# Binding the loops of RaiA with an antibody Fv

A site made mostly of loops poses a chemical problem: exposed backbone needs hydrogen-bond partners, while neighbouring aromatic and charged side chains need very different surroundings. The target here was such a site on the ribosome-associated translation inhibitor RaiA from Emticicia. All structures and outcomes were computed, and none was measured in an experiment.

Target sequence: MNINIQTPQFTASERLTNFVRDKINQLTAHQSNIIGVKVVLRTGAKHDLSNQWCEIIVTLPAENKFIKKHSLSFEESIVRAIASMERKLKRKQVHFFDTYKI

Starting Fv: VH: QVQLQQSGAELARPGASVKLSCKASGYTFTDYPLSWVKQRTGQGLEWIGENDIKDGPIYHNEKFRGKATLTADKSSSTAYVQLSSLTSEDSAVYFCARFLTYNDGAYWGQGTLVTVSA VL: DVLMTQTPLSLPVSLGDQASISCRSSQSLQDSRGDTWLEWYLQKPGQSPKLLIYKASNRYSGVPDRFSGSGSGTDFTLKISRVEAEDLGVYYCFQDLQWPLTFGGGTKLEIK

Folding the sequences together gives this model.
């Protein structure tokens, strides 16, 4: 299983990187069909509240699943994105436009 | 009084590395991010990146990713920028700056001249 | 990246003249709270930049009242009502909102 963590605007601390890896491992622990997981951490506008974004792409044999969340901290955004992705992976036949409007 | 005191001028050869310092005083070092700004002789200002200092990220201008490495030593209240694989394009004055916040002022160091010559 | 375009590049004046410098950003500089993160700096030869105007229109502490900033969104103007010799140098606009942070190209205020 391929894991890719990207921070295009910044360098993440080792603690933050390890936090992401731990959460990906939790996400994938019971999901044997996952080919790869890509996590992108981004910051929105410097002075906006809740500007720390987490995007997750899970690669499956027939499709990809996508989630994007934001919060006051990367850690909270990661937790929210992982929880949302867990729900998507358990759902059957989800239309791919439905989840990113939130 | 808030002060950002930068290290002295550097003379280096192409391919070398230099590490510039910015010592902060008069405020709690970990409460404010510090940025680095490049200015070539007779040219404009370019933002290099910003170190959160506390536990946050180090932000990069993509142009300088791989060229400039931002670090800090919390115990000495000193921020650093290391410039690697120097070329003549890196000859410039380098400033450290604490940019304005909602309730606190903006401060700049005096600048450090880096000269890269064969 | 947010492009910051200043005009003019060079502004020759006589002492006592009014001066006006324009800065245009390629994106809005307004945050979600309604604050505009546009600043004006003056850099004199051999010195570090000094903050003049913050949040588009507020004079920084110690800045003479002949300096005024205006504008919103993407169009900003710095005005000097009566140029003095100490005002000569290069003026930069700066946006402190969108990553990467960016400066305008500069406007040199000089005696004609």
């Amino acid at each position: 299983m391929n894991i890719n963590i990207q921070t295009p605007q910044f360098t993440a601390s080792e603690r933050l990187t390890n936090f992401v890896r731990d959460k990906i491992n939790q996400l994938t622990a019971h999901q044997s069909n996952i080919i790869g997981v890509k996590v992108v951490l981004r910051t929105g506008a410097k002075h906006d509240l809740s500007n720390q974004w987490c995007e997750i792409i899970v690669t499956l044999p027939a499709e990809n699943k996508f989630i994007k969340k934001h919060s006051l901290s990367f850690e909270e955004s990661i937790v929210r994105a992982i929880a949302s992705m867990e729900r998507k992976l358990k759902r059957k036949q989800v239309h791919f436009f439905d989840t990113y409007k939130i | 009084q808030v002060q950002l005191q930068q290290s002295g001028a550097e003379l280096a050869r192409p391919g070398a590395s230099v590490k510039l310092s910015c010592k902060a005083s008069g405020y709690t070092f970990t409460d404010y991010p510090l940025s680095w700004v490049k200015q070539r002789t007779g040219q404009g200002l370019e933002w290099i990146g910003e170190n959160d200092i506390k536990d946050g990220p180090i932000y990069h201008n993509e142009k300088f990713r791989g060229k400039a490495t931002l670090t800090a030593d919390k115990s000495s209240s000193t921020a650093y920028v290391q410039l690697s694989s120097l070329t003549s394009e890196d000859s410039a004055v380098y400033f450290c700056a604490r940019f304005l916040t909602y309730n606190d002022g903006a401060y700049w160091g005096q600048g450090t001249l880096v000269t890269v010559s064969a | 990246d947010v492009l910051m375009t200043q005009t003019p590049l060079s502004l020759p004046v006589s002492l006592g003249d009014q001066a006006s410098i324009s800065c245009r950003s390629s994106q809005s500089l307004q945050d979600s709270r309604g604050d505009t993160w546009l600043e004006w700096y003056l850099q004199k030869p051999g010195q570090s930049p000094k903050l003049l105007i913050y949040k588009a229109s507020n004079r920084y502490s110690g800045v003479p009242d002949r300096f005024s900033g205006s504008g919103s969104g993407t169009d900003f103007t710095l005005k000097i009502s009566r140029v003095e010799a100490e005002d000569l140098g290069v003026y930069y606009c700066f946006q402190d909102l969108q990553w990467p942070l960016t400066f305008g190209g500069g406007t040199k205020l000089e005696i004609k």

Numbering runs sequentially along each chain, and binder residues are marked heavy or light. Initially, heavy CDR-H2 and nearby framework lay along target Q9 to T11, while the light chain met target A45 to D48. Heavy E50 and light D96 formed salt bridges with target K46. Each variant was compared with the baseline, the best design so far.

## Heavy Y59->W/F99->V/Y102->R and light D31->E

These swaps left the predicted interaction about the same. Heavy W59 kept the tyrosine's packing against target F10 and T43 and added Q9. Heavy 99 and 102 remained marginal contacts, and light E31 preserved the negative charge near target D48. The baseline stayed.

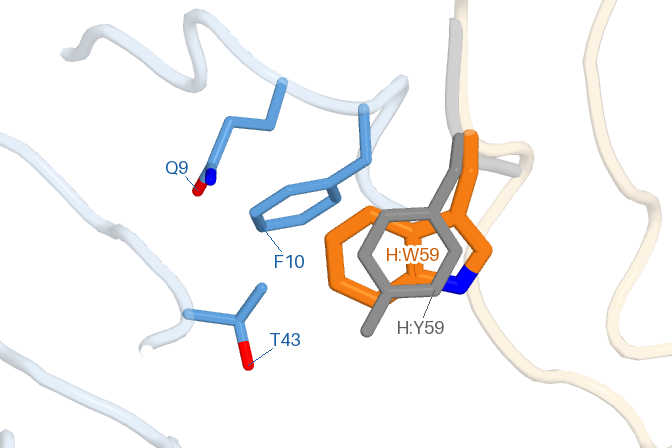
Heavy Y59->W beside target Q9, F10 and T43, with the old side chain gray, the new one orange and target residues blue. Each close-up shows one of several predicted models, with close polar atoms joined by dashes; a bond that most other predictions lack is treated as absent in the text.

## Heavy I58->V/Y59->P/F99->Y and light D31->V

The short version for this set was likely much worse binding. No reliable pose emerged. Proline lacks a backbone NH and restricts the chain, so heavy P59 may have distorted the segment hydrogen-bonded to target Q9 and T11, though no swap was isolated.

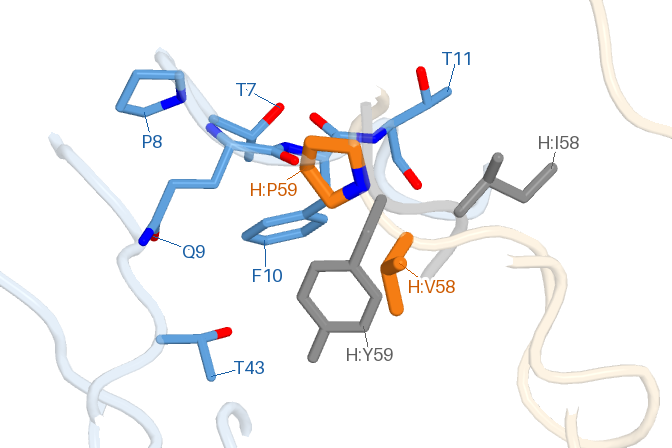
Heavy Y59->P/I58->V, overlaid on the baseline pose, with target T7 to T11 and T43.

## Heavy Y59->I

The prediction for this swap was enhanced binding, and it became the baseline. Where tyrosine had rested against target F10 and T43, isoleucine only grazed them. Light W99 gained a hydrogen bond to the target G44 backbone, but heavy I58 lost its backbone bond to target T11. These contacts did not clearly explain the gain.

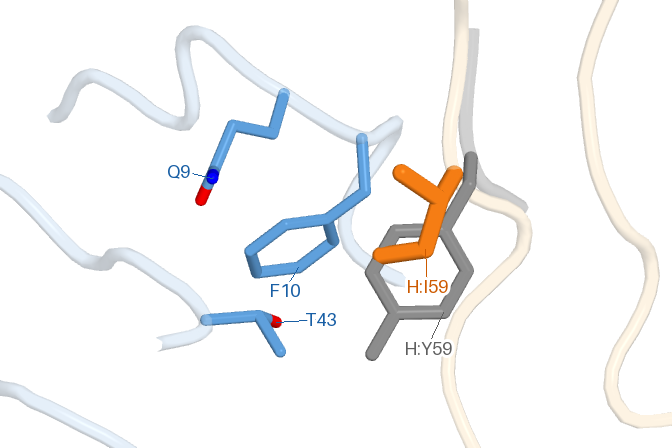
Heavy Y59->I with target Q9, F10 and T43.

## Heavy P57->E

This swap was flagged for a predicted affinity loss and was dropped. Glutamate touched target A12 and hydrogen-bonded to S13, but gave up proline's packing against F10. A new polar contact apparently did not pay for that loss, or for placing a charge beside a nonpolar ring.

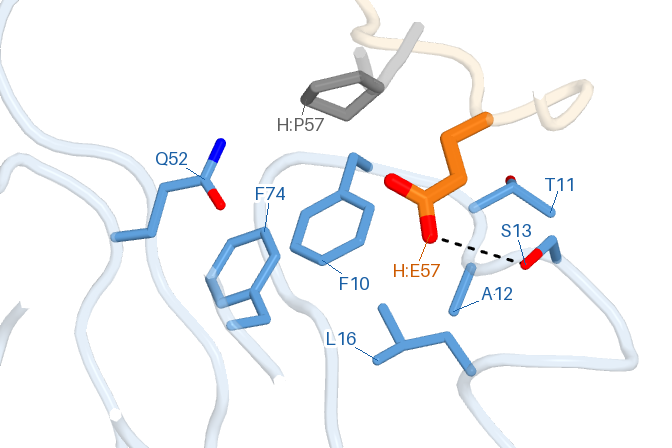
Heavy P57->E with target F10 to S13, L16 and F74.

## Light W37->T/L97->I

The predicted affinity of this variant came out far behind, and its pose was unresolved. Light W37 and L97 had both pressed against target H47. Threonine cannot replace tryptophan's broad face, which offers a plausible but unisolated cause.

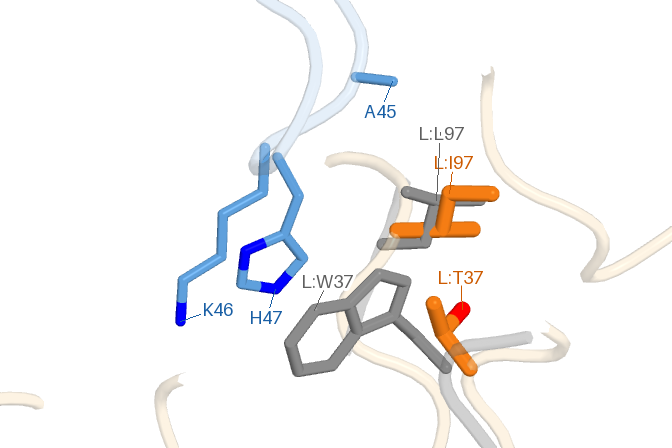
Light L97->I/W37->T, superimposed on the baseline pose, with target A45, K46 and H47.

## Heavy I58->K/F99->E/L100->A and light Q98->M

Together these swaps weakened the modelled interaction. Heavy E99 gained a salt bridge with target K46, and light M98 packed against target G44 and A45. Heavy K58 remained peripheral, heavy A100 lost touch with target H47, and light W99 lost its bond to target G44. Added contacts did not guarantee improvement.

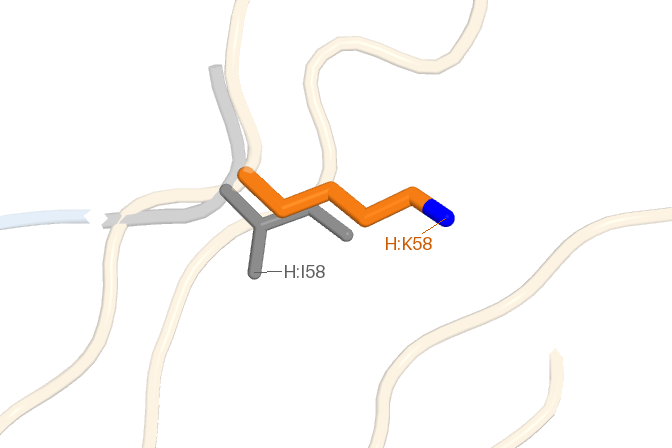
Heavy I58->K, with no target residue near enough to draw.

## Heavy P57->L/I59->V and light D96->T/L97->I

In short, binding was expected to be much worse. Heavy L57 reached target F74 as well as F10, while heavy V59 and light I97 kept their predecessors' contacts. Light T96 hydrogen-bonded to target H47 but surrendered the salt bridge and packing with K46, which may have contributed.

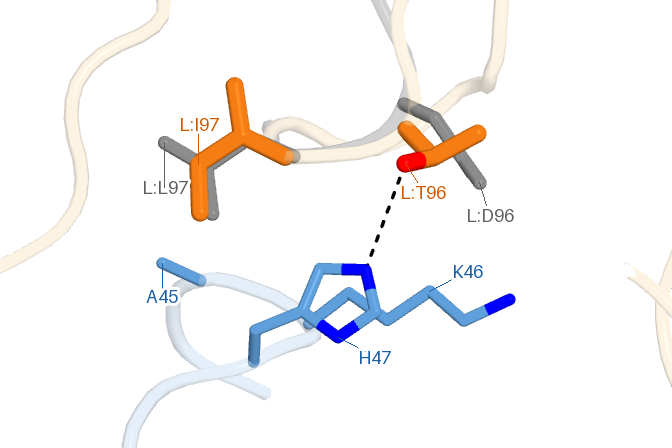
Light L97->I/D96->T with target A45, K46 and H47.

## Light L97->V/W99->L

The computed call for this pair was sharply reduced binding. No trustworthy pose was found. Light W99 had covered target T43 and K46 and hydrogen-bonded to the G44 backbone. Leucine offers neither a ring nor a side-chain donor, although light V97 may also have mattered.

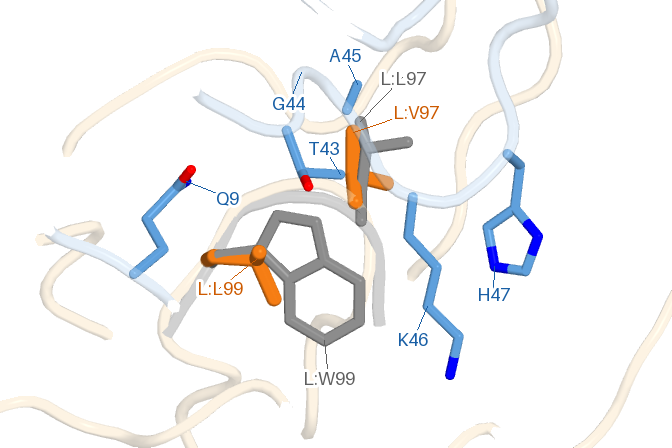
Light W99->L/L97->V, placed on the baseline pose, with target Q9 and T43 to H47.

## Heavy L100->Y and light Q98->P

The flag here was a large predicted affinity loss. The old residues had only brushed target H47 and A45, respectively, and neither replacement made a lasting contact. Such small changes did not explain the drop; altered loop shape was one possibility. The baseline still carried only heavy Y59->I.

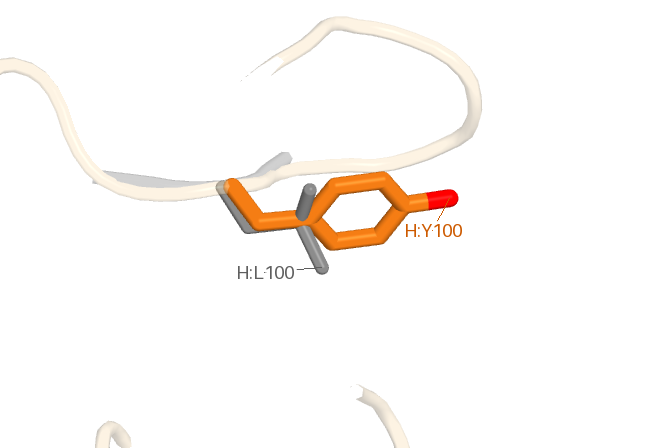
Heavy L100->Y, with no target residue within drawing range.

## Heavy P57->N/Y102->R

This variant came out far ahead in predicted affinity and became the baseline. Heavy N57 kept the packing on target F10 while its neutral amide bonded to the S13 backbone. Heavy R102 turned a glancing contact with target H47 into a backbone hydrogen bond. Heavy D55 and I58 also gained bonds to target S13 and T11, respectively.

Neither swap could take sole credit, and heavy R102 had appeared in the first variant without that bond or an overall gain.

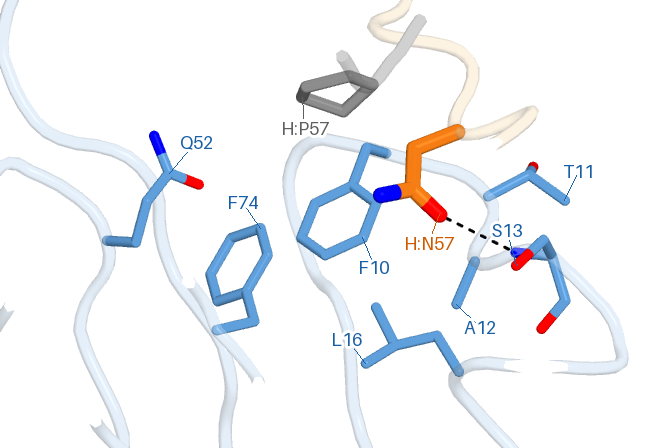
Heavy P57->N with target F10 to S13, L16 and F74.

## Heavy T28->I/N57->D/I59->Y/R102->S

This combination greatly weakened the predicted interaction. It yielded no dependable pose. Aspartate lacks asparagine's side-chain donor and serine lacks arginine's reach, so the bonds to target S13 and H47 were plausible casualties. The effects of heavy I28 and Y59 could not be separated from these.

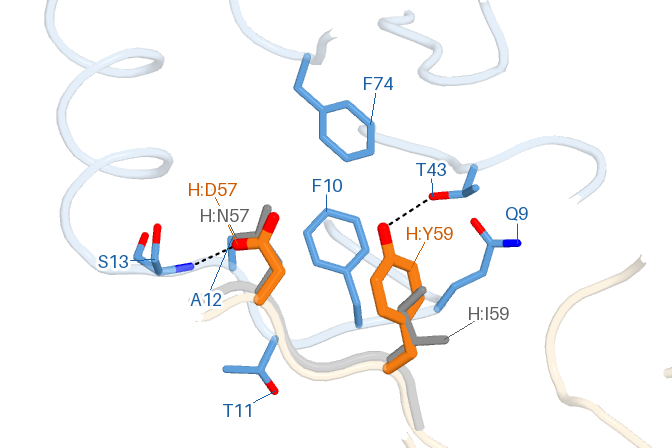
Heavy N57->D/I59->Y with target Q9 to S13, T43 and F74.

## Heavy D55->G/I59->Y and light L97->A/W99->Y

The short version here was likely better binding, and all four swaps entered the baseline. Heavy Y59 extended isoleucine's packing on target F10 to Q9 and T43, and hydrogen-bonded to T43. Light Y99 kept a ring against target T43 and K46, though the G44 bond disappeared.

Heavy G55 lost a salt bridge to target R15, and light A97 lost packing on target A45 and H47, yet both kept their backbone hydrogen bonds. Tyrosine's return at heavy 59 suggested that the preferred residue there depended on context.

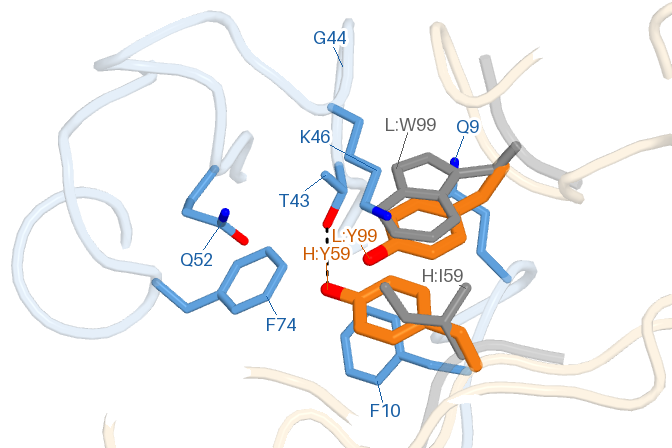
Heavy I59->Y and light W99->Y with target Q9, F10, T43, G44 and K46.

## Heavy R102->F and light A97->W

The prediction for this pair was reduced binding. Light W97 added packing against target A45, H47 and D48, but heavy F102 could not supply arginine's hydrogen bond to H47. Heavy Y59 also lost its bond to target T43. The extra surface seemingly did not compensate.

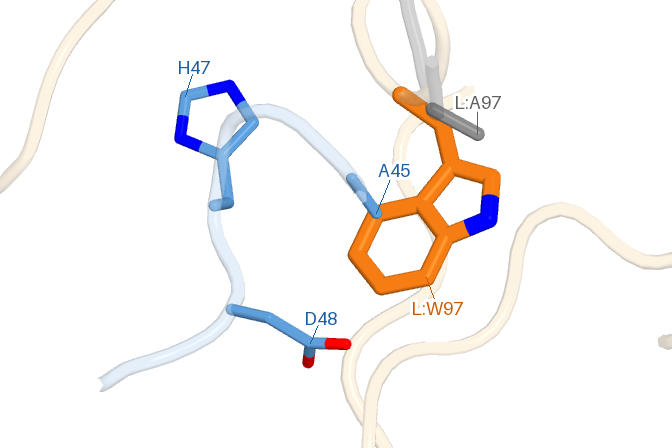
Light A97->W with target A45, H47 and D48.

## Heavy N57->Q/R102->S and light S32->L/Y99->R

This set drew a flag for a large predicted affinity loss. Heavy Q57 kept asparagine's contacts and reached target L16, but heavy S102 lost target H47 and light L32 lost serine's bonds to target D48. Light R99 put positive charge beside target K46, whose salt bridge with heavy E50 disappeared. Repulsion probably contributed.

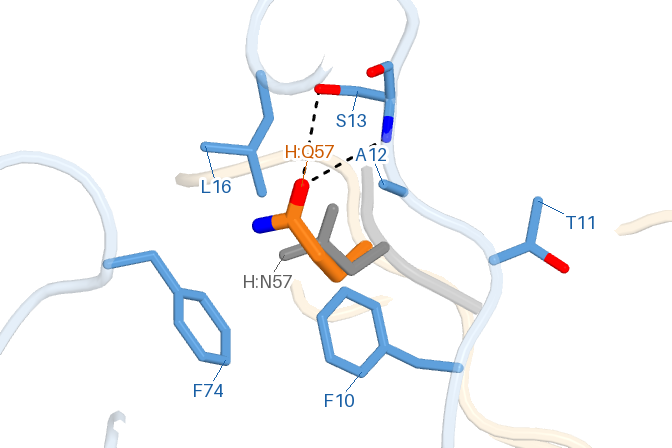
Heavy N57->Q with target F10 to S13, L16 and F74.

## Heavy N57->L/L100->P/R102->G and light D96->N

Against the baseline, this variant's computed affinity came out behind. Heavy L57 traded the bond to target S13 for packing on F74, heavy G102 lost target H47, and heavy P100 remained marginal. Light N96 gained a bond to target K46 but lost its side-chain bond to H47. The lost backbone partners offered a likely explanation.

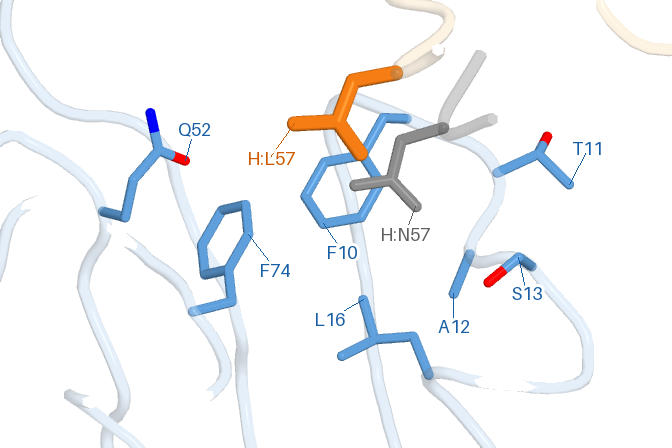
Heavy N57->L with target F10 to S13, L16 and F74.

## What the predictions favor

The best design carried heavy D55->G/P57->N/Y102->R and light L97->A/W99->Y, with heavy 59 back at tyrosine. It was predicted to bind far better than the start, with a confidently modelled interface.

Final Fv: VH: QVQLQQSGAELARPGASVKLSCKASGYTFTDYPLSWVKQRTGQGLEWIGENDIKGGNIYHNEKFRGKATLTADKSSSTAYVQLSSLTSEDSAVYFCARFLTRNDGAYWGQGTLVTVSA VL: DVLMTQTPLSLPVSLGDQASISCRSSQSLQDSRGDTWLEWYLQKPGQSPKLLIYKASNRYSGVPDRFSGSGSGTDFTLKISRVEAEDLGVYYCFQDAQYPLTFGGGTKLEIK

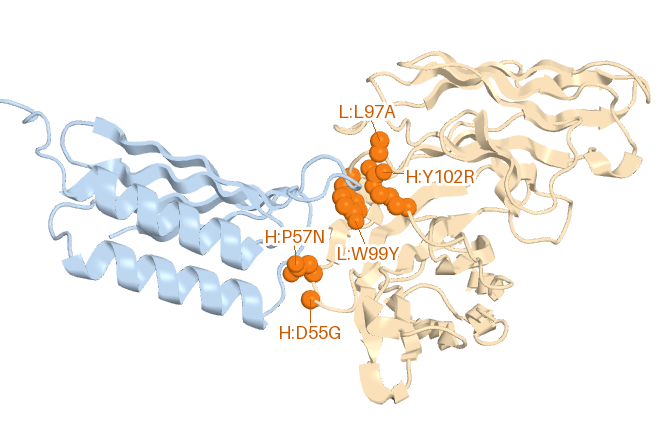
The whole final complex, with the target pale blue, the binder pale orange and side chains that differ from the start as orange spheres.

Along target Q9 to S13, the predictions favored backbone pairing through heavy 55, 58 and 60, with a neutral amide at heavy 57 that both covered F10 and bonded to S13. Heavy 59 accepted isoleucine or tyrosine, depending on context.

Around target K46 to D48, they favored an acid at heavy 50, an aromatic ring at light 99 and 37, a long donor at heavy 102, and small hydrogen-bonding side chains at light 32 and 96. Alanine sufficed at light 97, where the backbone made the bond.

Changes to avoid included an acid at heavy 57, positive charge at light 99, new prolines in the binding loops, and trading hydrogen bonds for nonpolar bulk. Most of these lessons came from combined swaps and remain inferences.